Biochemist: The target is a DUF2255 family protein from Sediminitomix flava, paired with a 67-residue minibinder.

Target: MIFPLSILMGEFSYAQQNKIHSIADQDYVDLINCINATPITTIRQGDTHPFIDMWMVVVDDRIFSRSWLGDPKGWYYKFLEDKKGAIQCGDKFYQIEGIIPDDLDAINEKINTAYIQKYGDGDHPEIAKQMIEAERMARTLELKVIATRP

Starting binder: MKKFKESELETSYEALNALSKFARKKGQGALKFEIQEIIAAGLENQTPEQRKKLKKILKEYNKEAAQ

Structure prediction before any mutation:
Amino acid sequence: MIFPLSILMGEFSYAQQNKIHSIADQDYVDLINCINATPITTIRQGDTHPFIDMWMVVVDDRIFSRSWLGDPKGWYYKFLEDKKGAIQCGDKFYQIEGIIPDDLDAINEKINTAYIQKYGDGDHPEIAKQMIEAERMARTLELKVIATRP
Amino acid sequence: MKKFKESELETSYEALNALSKFARKKGQGALKFEIQEIIAAGLENQTPEQRKKLKKILKEYNKEAAQ
């Protein structure tokens, strides 16, 4: 389905309009369901390292991940330098762009709730509690899906 | 379980991924996440402190692999 540009052409940049999902609606629904059902998914920034295990949560059909450690050379800061990457859930791969959400202050508490709901009773409840501390909240990335099967 | 040599800590993504999964299994969530960040940052960028942690968990991993 193609959205009419006239609805989106006010004073908004096309970068803000990229929050509209560009893959087939069913493929995106399948991804969301997979992330919600799977404790560990994987992510890669660019193509310079293998996919790594990563916690992901879904809020309002948007996908988020936080960097627990904050390694200056790690995945979070690499995405800030070059937003292209990929995620894997199950046997499917998705091209993504990792960005800082425009509404981070407004959505942080929903993301906090999602981390605790998904991981609070899992293998590492202490890490789930740490993911909602201010330092980790400041390292929140939104994973915007561009295409399937990169 | 496949055993790994200490030299593979600086050269093998397979070794680090196995140690990350092992850390998760042992309830060491901080170490699991740190190993994943080491992989993303590049194996040559390990600090001496990180290398020491990796050597310690490798010994535990290899001990279980022998059982």
């Amino acid at each position: 389905m193609i959205f009419p540009l006239s609805i989106l052409m006010g004073e908004f940049s096309y970068a803000q309009q990229n929050k509209i999902h560009s893959i087939a609606d069913q493929d995106y629904v399948d991804l969301i369901n997979c992330i919600n059902a799977t404790p560990i998914t994987t992510i890669r920034q660019g193509d310079t390292h293998p996919f790594i295990d990563m916690w992901m949560v879904v809020v309002d059909d948007r996908i988020f991940s936080r960097s627990w450690l904050g390694d200056p050379k790690g995945w979070y800061y690499k995405f800030l330098e070059d937003k292209k990457g990929a995620i894997q859930c199950g046997d499917k791969f998705y091209q993504i762009e990792g960005i800082i959400p425009d509404d981070l202050d407004a959505i942080n508490e929903k993301i906090n709730t999602a981390y605790i709901q998904k991981y609070g009773d899992g293998d590492h409840p202490e890490i789930a509690k740490q993911m909602i501390e201010a330092e980790r909240m400041a390292r929140t990335l939104e994973l915007k899906v561009i295409a399937t099967r990169p | 379980m496949k055993k790994f040599k200490e030299s593979e800590l600086e050269t093998s993504y397979e070794a680090l991924n196995a140690l990350s999964k092992f850390a998760r299994k042992k309830g060491q969530g901080a170490l699991k996440f740190e190993i994943q960040e080491i992989i993303a940052a590049g194996l040559e960028n390990q600090t001496p402190e990180q290398r020491k942690k990796l050597k310690k968990i490798l010994k535990e991993y290899n001990k279980e692999a022998a059982q």

What is the site like?

Structural biologist: It combines the target's strand from I52 to W55, loops bearing I40, H49, P50, S67 to G74 and H124, and helical residues W75, K78, I127 and M131. The binder meets it mainly through its third helix. Every structure and outcome here is a computed prediction, and none has been measured.

Biochemist: Is E37V bad news for binding?

Structural biologist: Yes, binding is predicted to fall sharply. The binder's E37, in the third helix, hydrogen bonds to the target's S67 and W75 and lies against L69 and D71, despite sharing D71's charge. Valine cannot make those bonds, and the variant has no reliable placement.

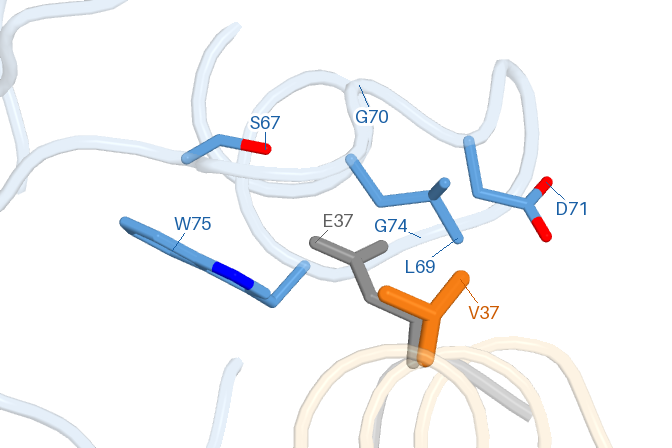
E37V overlaid on the earlier pose near target S67, L69, D71 and W75, with the old side chain gray, the new one orange and target residues blue. Here and below, any dashes link polar atoms that lie close in one sampled model; a bond that most other predictions lack is treated as absent in the text.

Biochemist: Relative to the running best, would E37L be expected to raise or lower binding?

Structural biologist: It is predicted to lower it greatly. Again the binder's position is uncertain. Leucine is closer to glutamate in size but as nonpolar as valine, which suggests that bulk cannot replace the bonds to the target's S67 and W75.

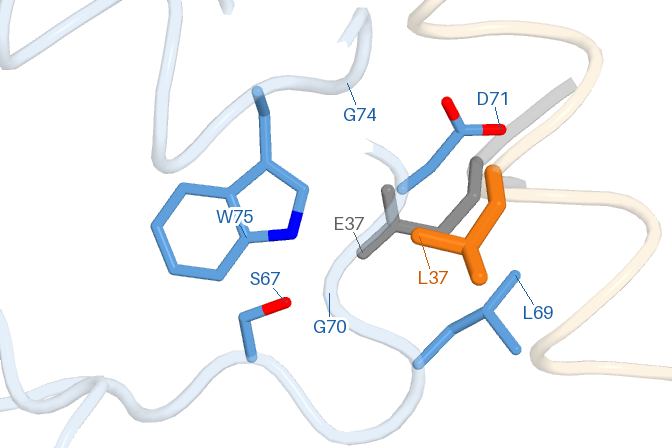
E37L overlaid on the earlier pose near target S67, L69, D71 and W75.

Biochemist: Is G27A with F33M better, worse or the same?

Structural biologist: Much worse, by prediction. The binder's loop residue G27 only grazes the target's H124, while F33, in the third helix, nestles among W55, W68, I127 and M131. No dependable complex emerges. Losing the ring is a plausible cause, but the paired mutations cannot be separated.

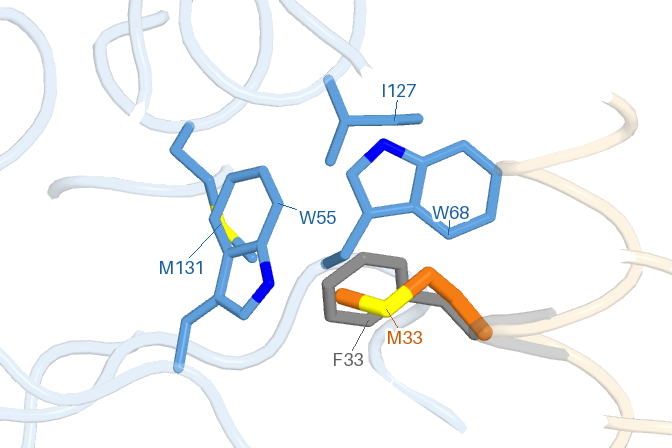
F33M beside target W55, W68, I127 and M131.

Biochemist: I only have budget for improvements. Does Y13M with A40D qualify?

Structural biologist: It doesn't; predicted binding goes down. The binder's Y13, in the second helix, rests on the target's P50. Its A40, in the third, sits against H49, I52 and W75, with a backbone hydrogen bond to K78. The variant's pose is unresolved. Burying aspartate could be costly, though either mutation may be responsible.

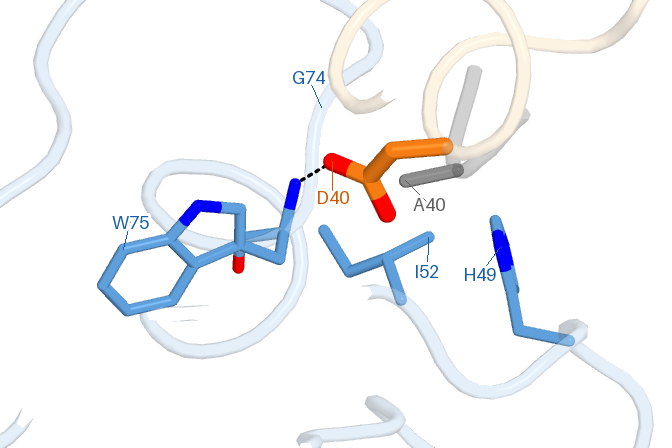
A40D beside target H49, I52, G74 and W75.

Biochemist: Tell me whether A40E alone affects binding.

Structural biologist: It seems to: modelled binding weakens greatly. No convincing pose remains. The space by the target's I52 and W75 that holds alanine's methyl probably accommodates a longer, charged group poorly, even with K78 nearby.

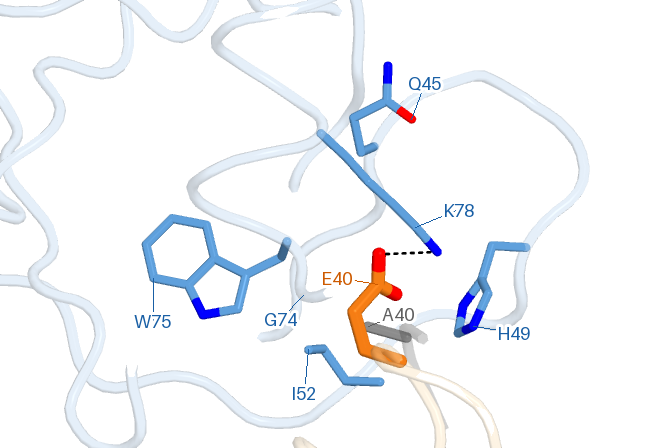
A40E beside target Q45, H49, I52, W75 and K78.

Biochemist: If A30V were made, would binding suffer?

Structural biologist: Yes, it is expected to. The binder's A30, early in the third helix, touches the target's W68, and valine reaches I127 too. Elsewhere, the binder's K32 and Q50 gain contacts, but its R24 leaves the target's I40 and its E37 leaves D71. The branched side chain may nudge the binder out of its seat.

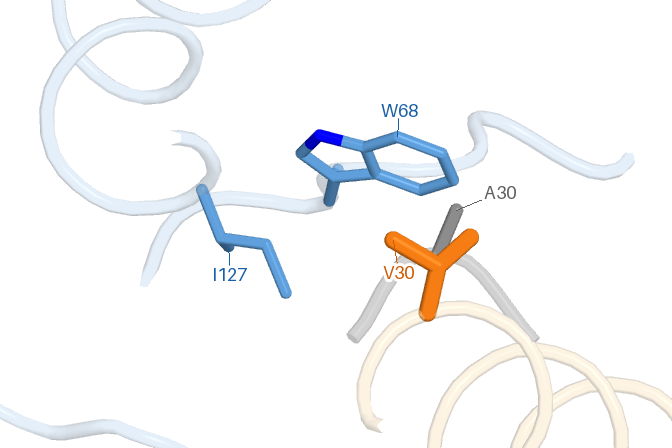
A30V beside target W68 and I127.

Biochemist: Is R24N bad news for binding?

Structural biologist: No, the prediction is very good news. The binder's R24, in the second helix, leans on the target's I40 and forms a salt bridge with D123. Asparagine trades these for a hydrogen bond to H124, and the binder's N45 gains one to the target's K73. An exposed salt bridge can be worth little, so the shorter side chain may simply fit better. This becomes the running best.

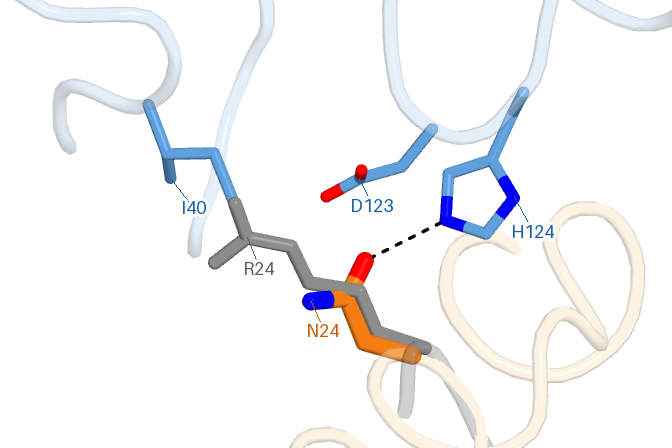
R24N beside target I40, D123 and H124.

Biochemist: Relative to that, would I39A be expected to raise or lower binding?

Structural biologist: The prediction is a steep fall. The binder's I39, in the third helix, covers the target's P50 and I52. With alanine there is no trustworthy pose, presumably because a methyl leaves that nonpolar patch uncovered.

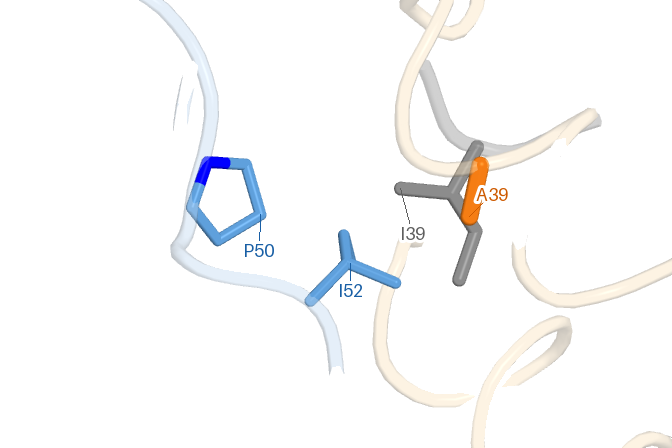
I39A beside target P50 and I52.

Biochemist: Is A40F better, worse or the same as the running best?

Structural biologist: Far worse, as computed. Phenylalanine keeps alanine's contacts and adds the target's I43, Q45, M54 and G74, while the binder's I39 loses the target's P50. The added contacts don't explain the drop, though crowding would fit both this ring and the acids tried here.

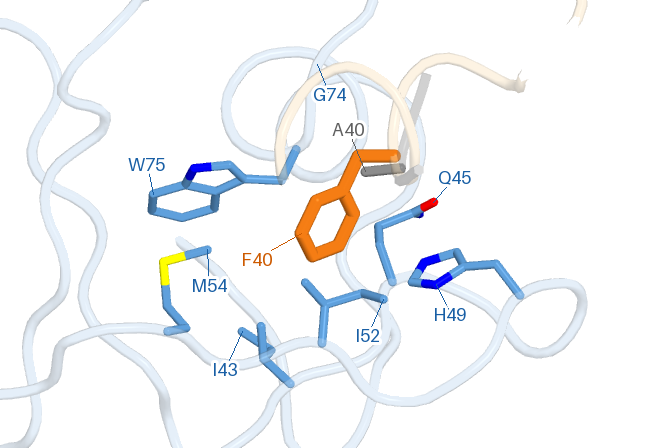
A40F beside target I43, Q45, H49, I52, M54, G74 and W75.

Biochemist: Does E34M qualify for my budget?

Structural biologist: It doesn't; predicted binding is about flat. Glutamate and methionine at this third-helix position both lie along the target's L69, and the binder's E37 gains some contact with the target's W75. The charge at 34 appears dispensable. The running best keeps glutamate.

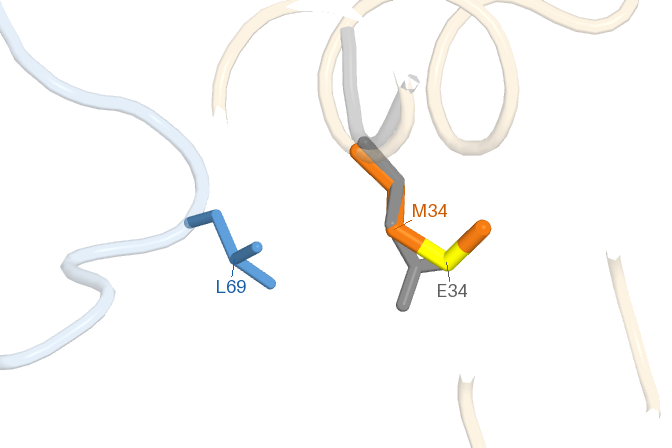
E34M beside target L69.

Biochemist: Does F33I affect binding?

Structural biologist: It seems to: predicted binding weakens severely. In the running best, F33 meets the target's W55, I127 and M131. Isoleucine gives no credible pose. It is hydrophobic too, but probably cannot fill the space as a flat ring does.

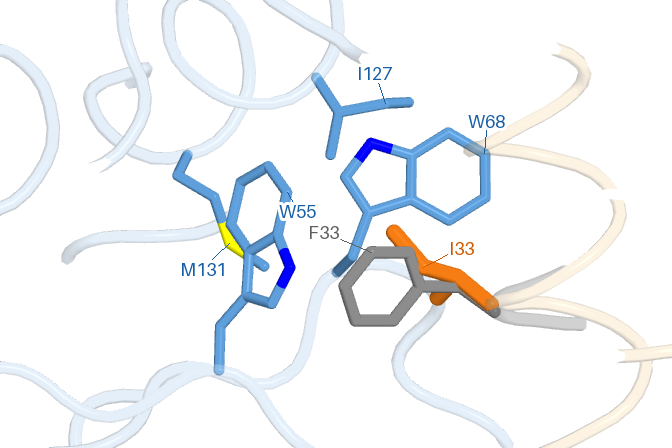
F33I overlaid on the earlier pose near target W55, W68, I127 and M131.

Biochemist: If N24Y and N45Y were made together, would binding suffer?

Structural biologist: No, it is predicted to improve. Where N24 only hydrogen bonds to the target's H124, tyrosine lies against I40, W55 and H124, bonds to W55, and has a backbone bond with H124. In the binder's loop, Y45 keeps contact with the target's K73 but loses asparagine's hydrogen bond. The binder's K32 also gains a salt bridge to the target's D53, while contacts with the target's M131 and P50 slip. Neither mutation can take sole credit, and both enter the running best.

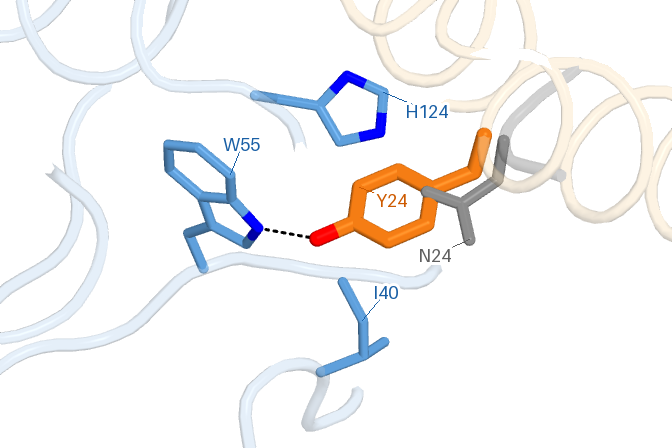
N24Y beside target I40, W55 and H124.

Biochemist: On this new background, is I39A bad news?

Structural biologist: Yes, predicted binding drops. Here I39 touches the target's I52 and has a backbone hydrogen bond with H49. Alanine merely brushes H49, P50 and I52. A pose survives this time, but the patch still seems to need a larger side chain.

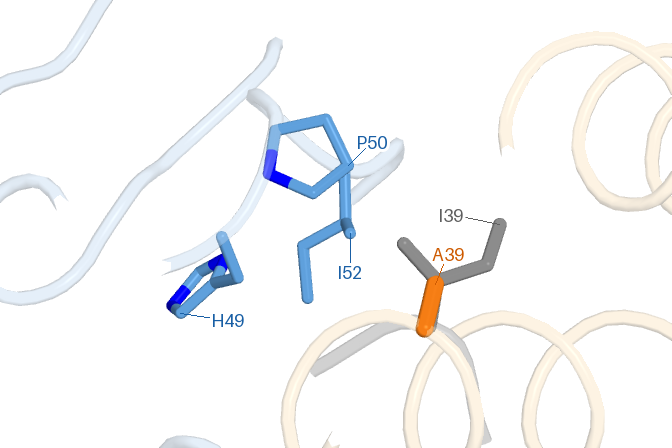
I39A beside target H49, P50 and I52.

Biochemist: Would Q36A be expected to raise or lower binding?

Structural biologist: It is predicted to raise it. The binder's Q36, in the third helix, contacts the target's I52 and D53 and hydrogen bonds to D53's backbone. Alanine keeps only I52. However, the binder's K32 swaps its salt bridge for a bond to that backbone, and its F33 gains the target's M54 and M131. Trimming the side chain may let the helix settle better. Q36A joins the running best.

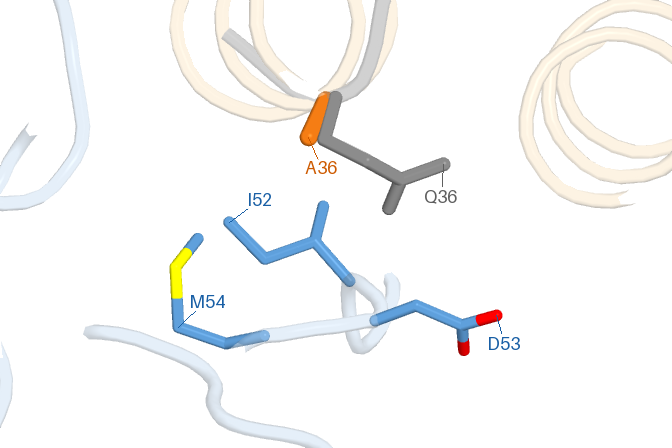
Q36A beside target I52, D53 and M54.

Biochemist: Is Y24M better, worse or the same?

Structural biologist: Much worse, in the prediction. Methionine still touches the target's I40, W55 and H124 and keeps the backbone bond with H124, but the hydrogen bond to W55 disappears. That points to tyrosine's hydroxyl, its rigid ring, or both.

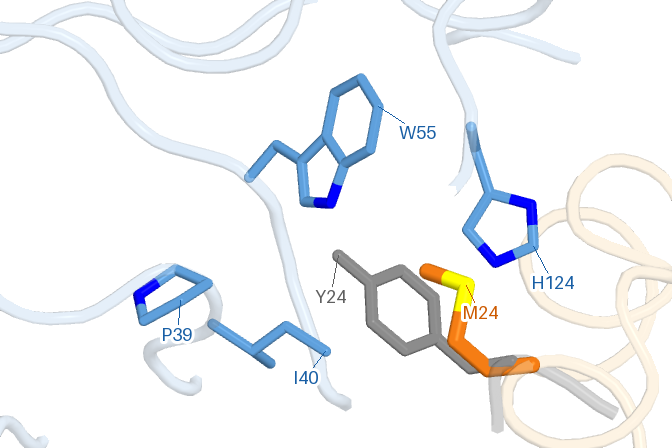
Y24M beside target P39, I40, W55 and H124.

Biochemist: Would E37Q qualify for the budget?

Structural biologist: It wouldn't; computed binding goes far down. Glutamine retains hydrogen bonds to the target's S67 and the W75 backbone and adds one to the L69 backbone, but loses the other bond to W75 and the contact with D71. Since the shapes are so similar, the site appears to want a carboxylate, with both oxygens able to accept hydrogen bonds.

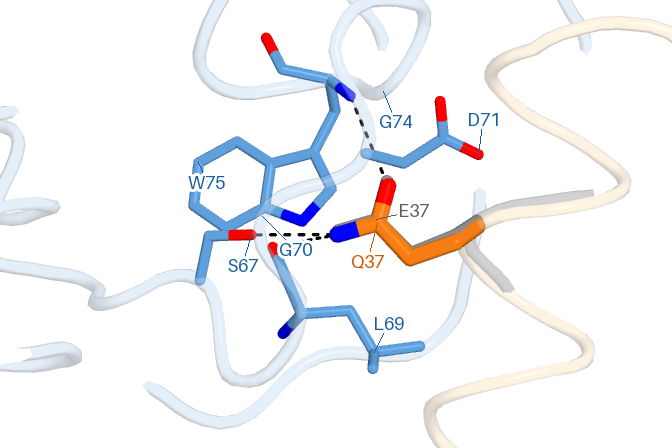
E37Q beside target S67, L69, D71 and W75.

Biochemist: Tell me whether E37R affects binding.

Structural biologist: It seems to: modelled binding weakens drastically. The complex cannot be placed with confidence. Arginine might look like a partner for the target's D71, but it is bulky and donates hydrogen bonds where glutamate accepts them from S67 and W75.

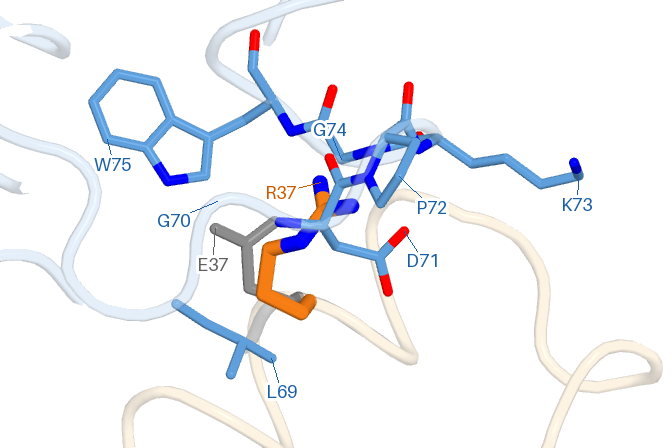
E37R overlaid on the earlier pose near target L69, D71, K73 and W75.

Biochemist: If E34T were made, would binding suffer?

Structural biologist: Yes, heavily, according to the prediction. E34 rests against the target's L69, whereas threonine leaves the pose uncertain. Since methionine was tolerated, length or helix preference may matter: threonine is short, branches near the backbone and is less comfortable in a helix.

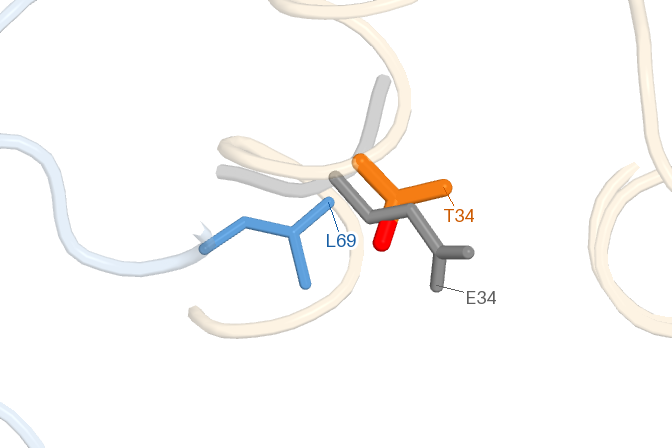
E34T overlaid on the earlier pose near target L69.

Biochemist: Is F33L bad news for binding?

Structural biologist: Yes, the prediction is very bad news. F33 now contacts the target's M54, W55, W68, I127 and M131, and leucine yields no reliable arrangement. As with isoleucine, a hydrophobic side chain without the ring seems insufficient.

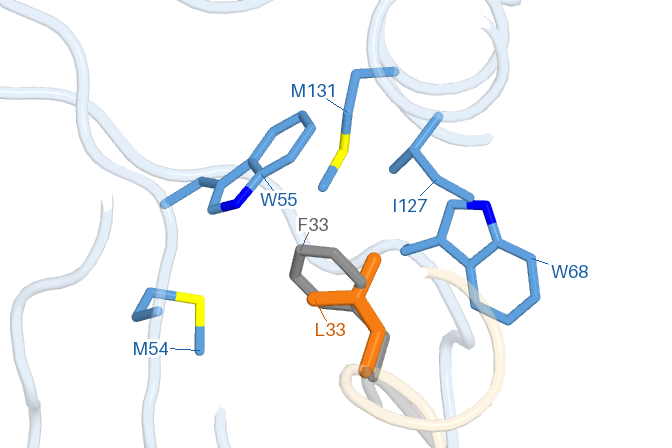
F33L beside target M54, W55, W68, I127 and M131.

Biochemist: Which design is best overall?

Structural biologist: The one carrying R24Y, reached through asparagine, along with Q36A and N45Y. It is predicted to bind far better than the start, with a confidently modelled interface.

Final binder: MKKFKESELETSYEALNALSKFAYKKGQGALKFEIAEIIAAGLEYQTPEQRKKLKKILKEYNKEAAQ

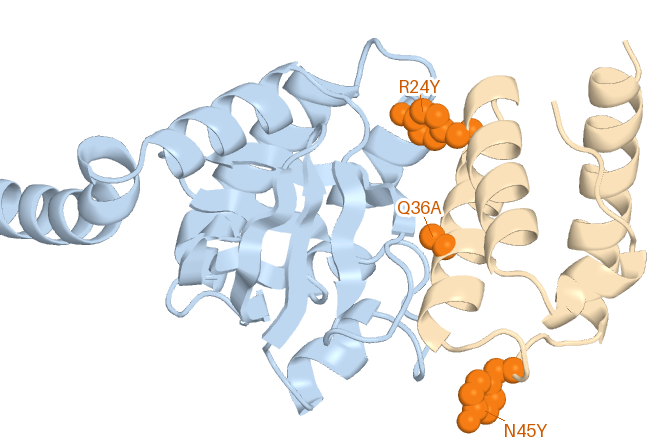
The whole final complex, with the target pale blue, the binder pale orange and side chains that differ from the start as orange spheres.

Biochemist: So what does this target want from a binder?

Structural biologist: The predictions favor phenylalanine at binder position 33, among the target's W55, W68, I127 and M131, and glutamate at 37, bonded to S67 and W75. They favor tyrosine at 24, against the target's I40, W55 and H124, and isoleucine at 39, over P50 and I52. Alanine does best among the residues tried at 30, 36 and 40, while 34 accepts a long, unbranched side chain beside the target's L69. Tyrosine at 45 is retained, though its own contribution is unknown.

They disfavor replacing the carboxylate at 37, swapping the rings at 24 or 33 for aliphatic chains, shrinking 39, branching at 30 or 34, and putting bulk or acid at 40. At this site, a close fit appears to count for more than added contacts.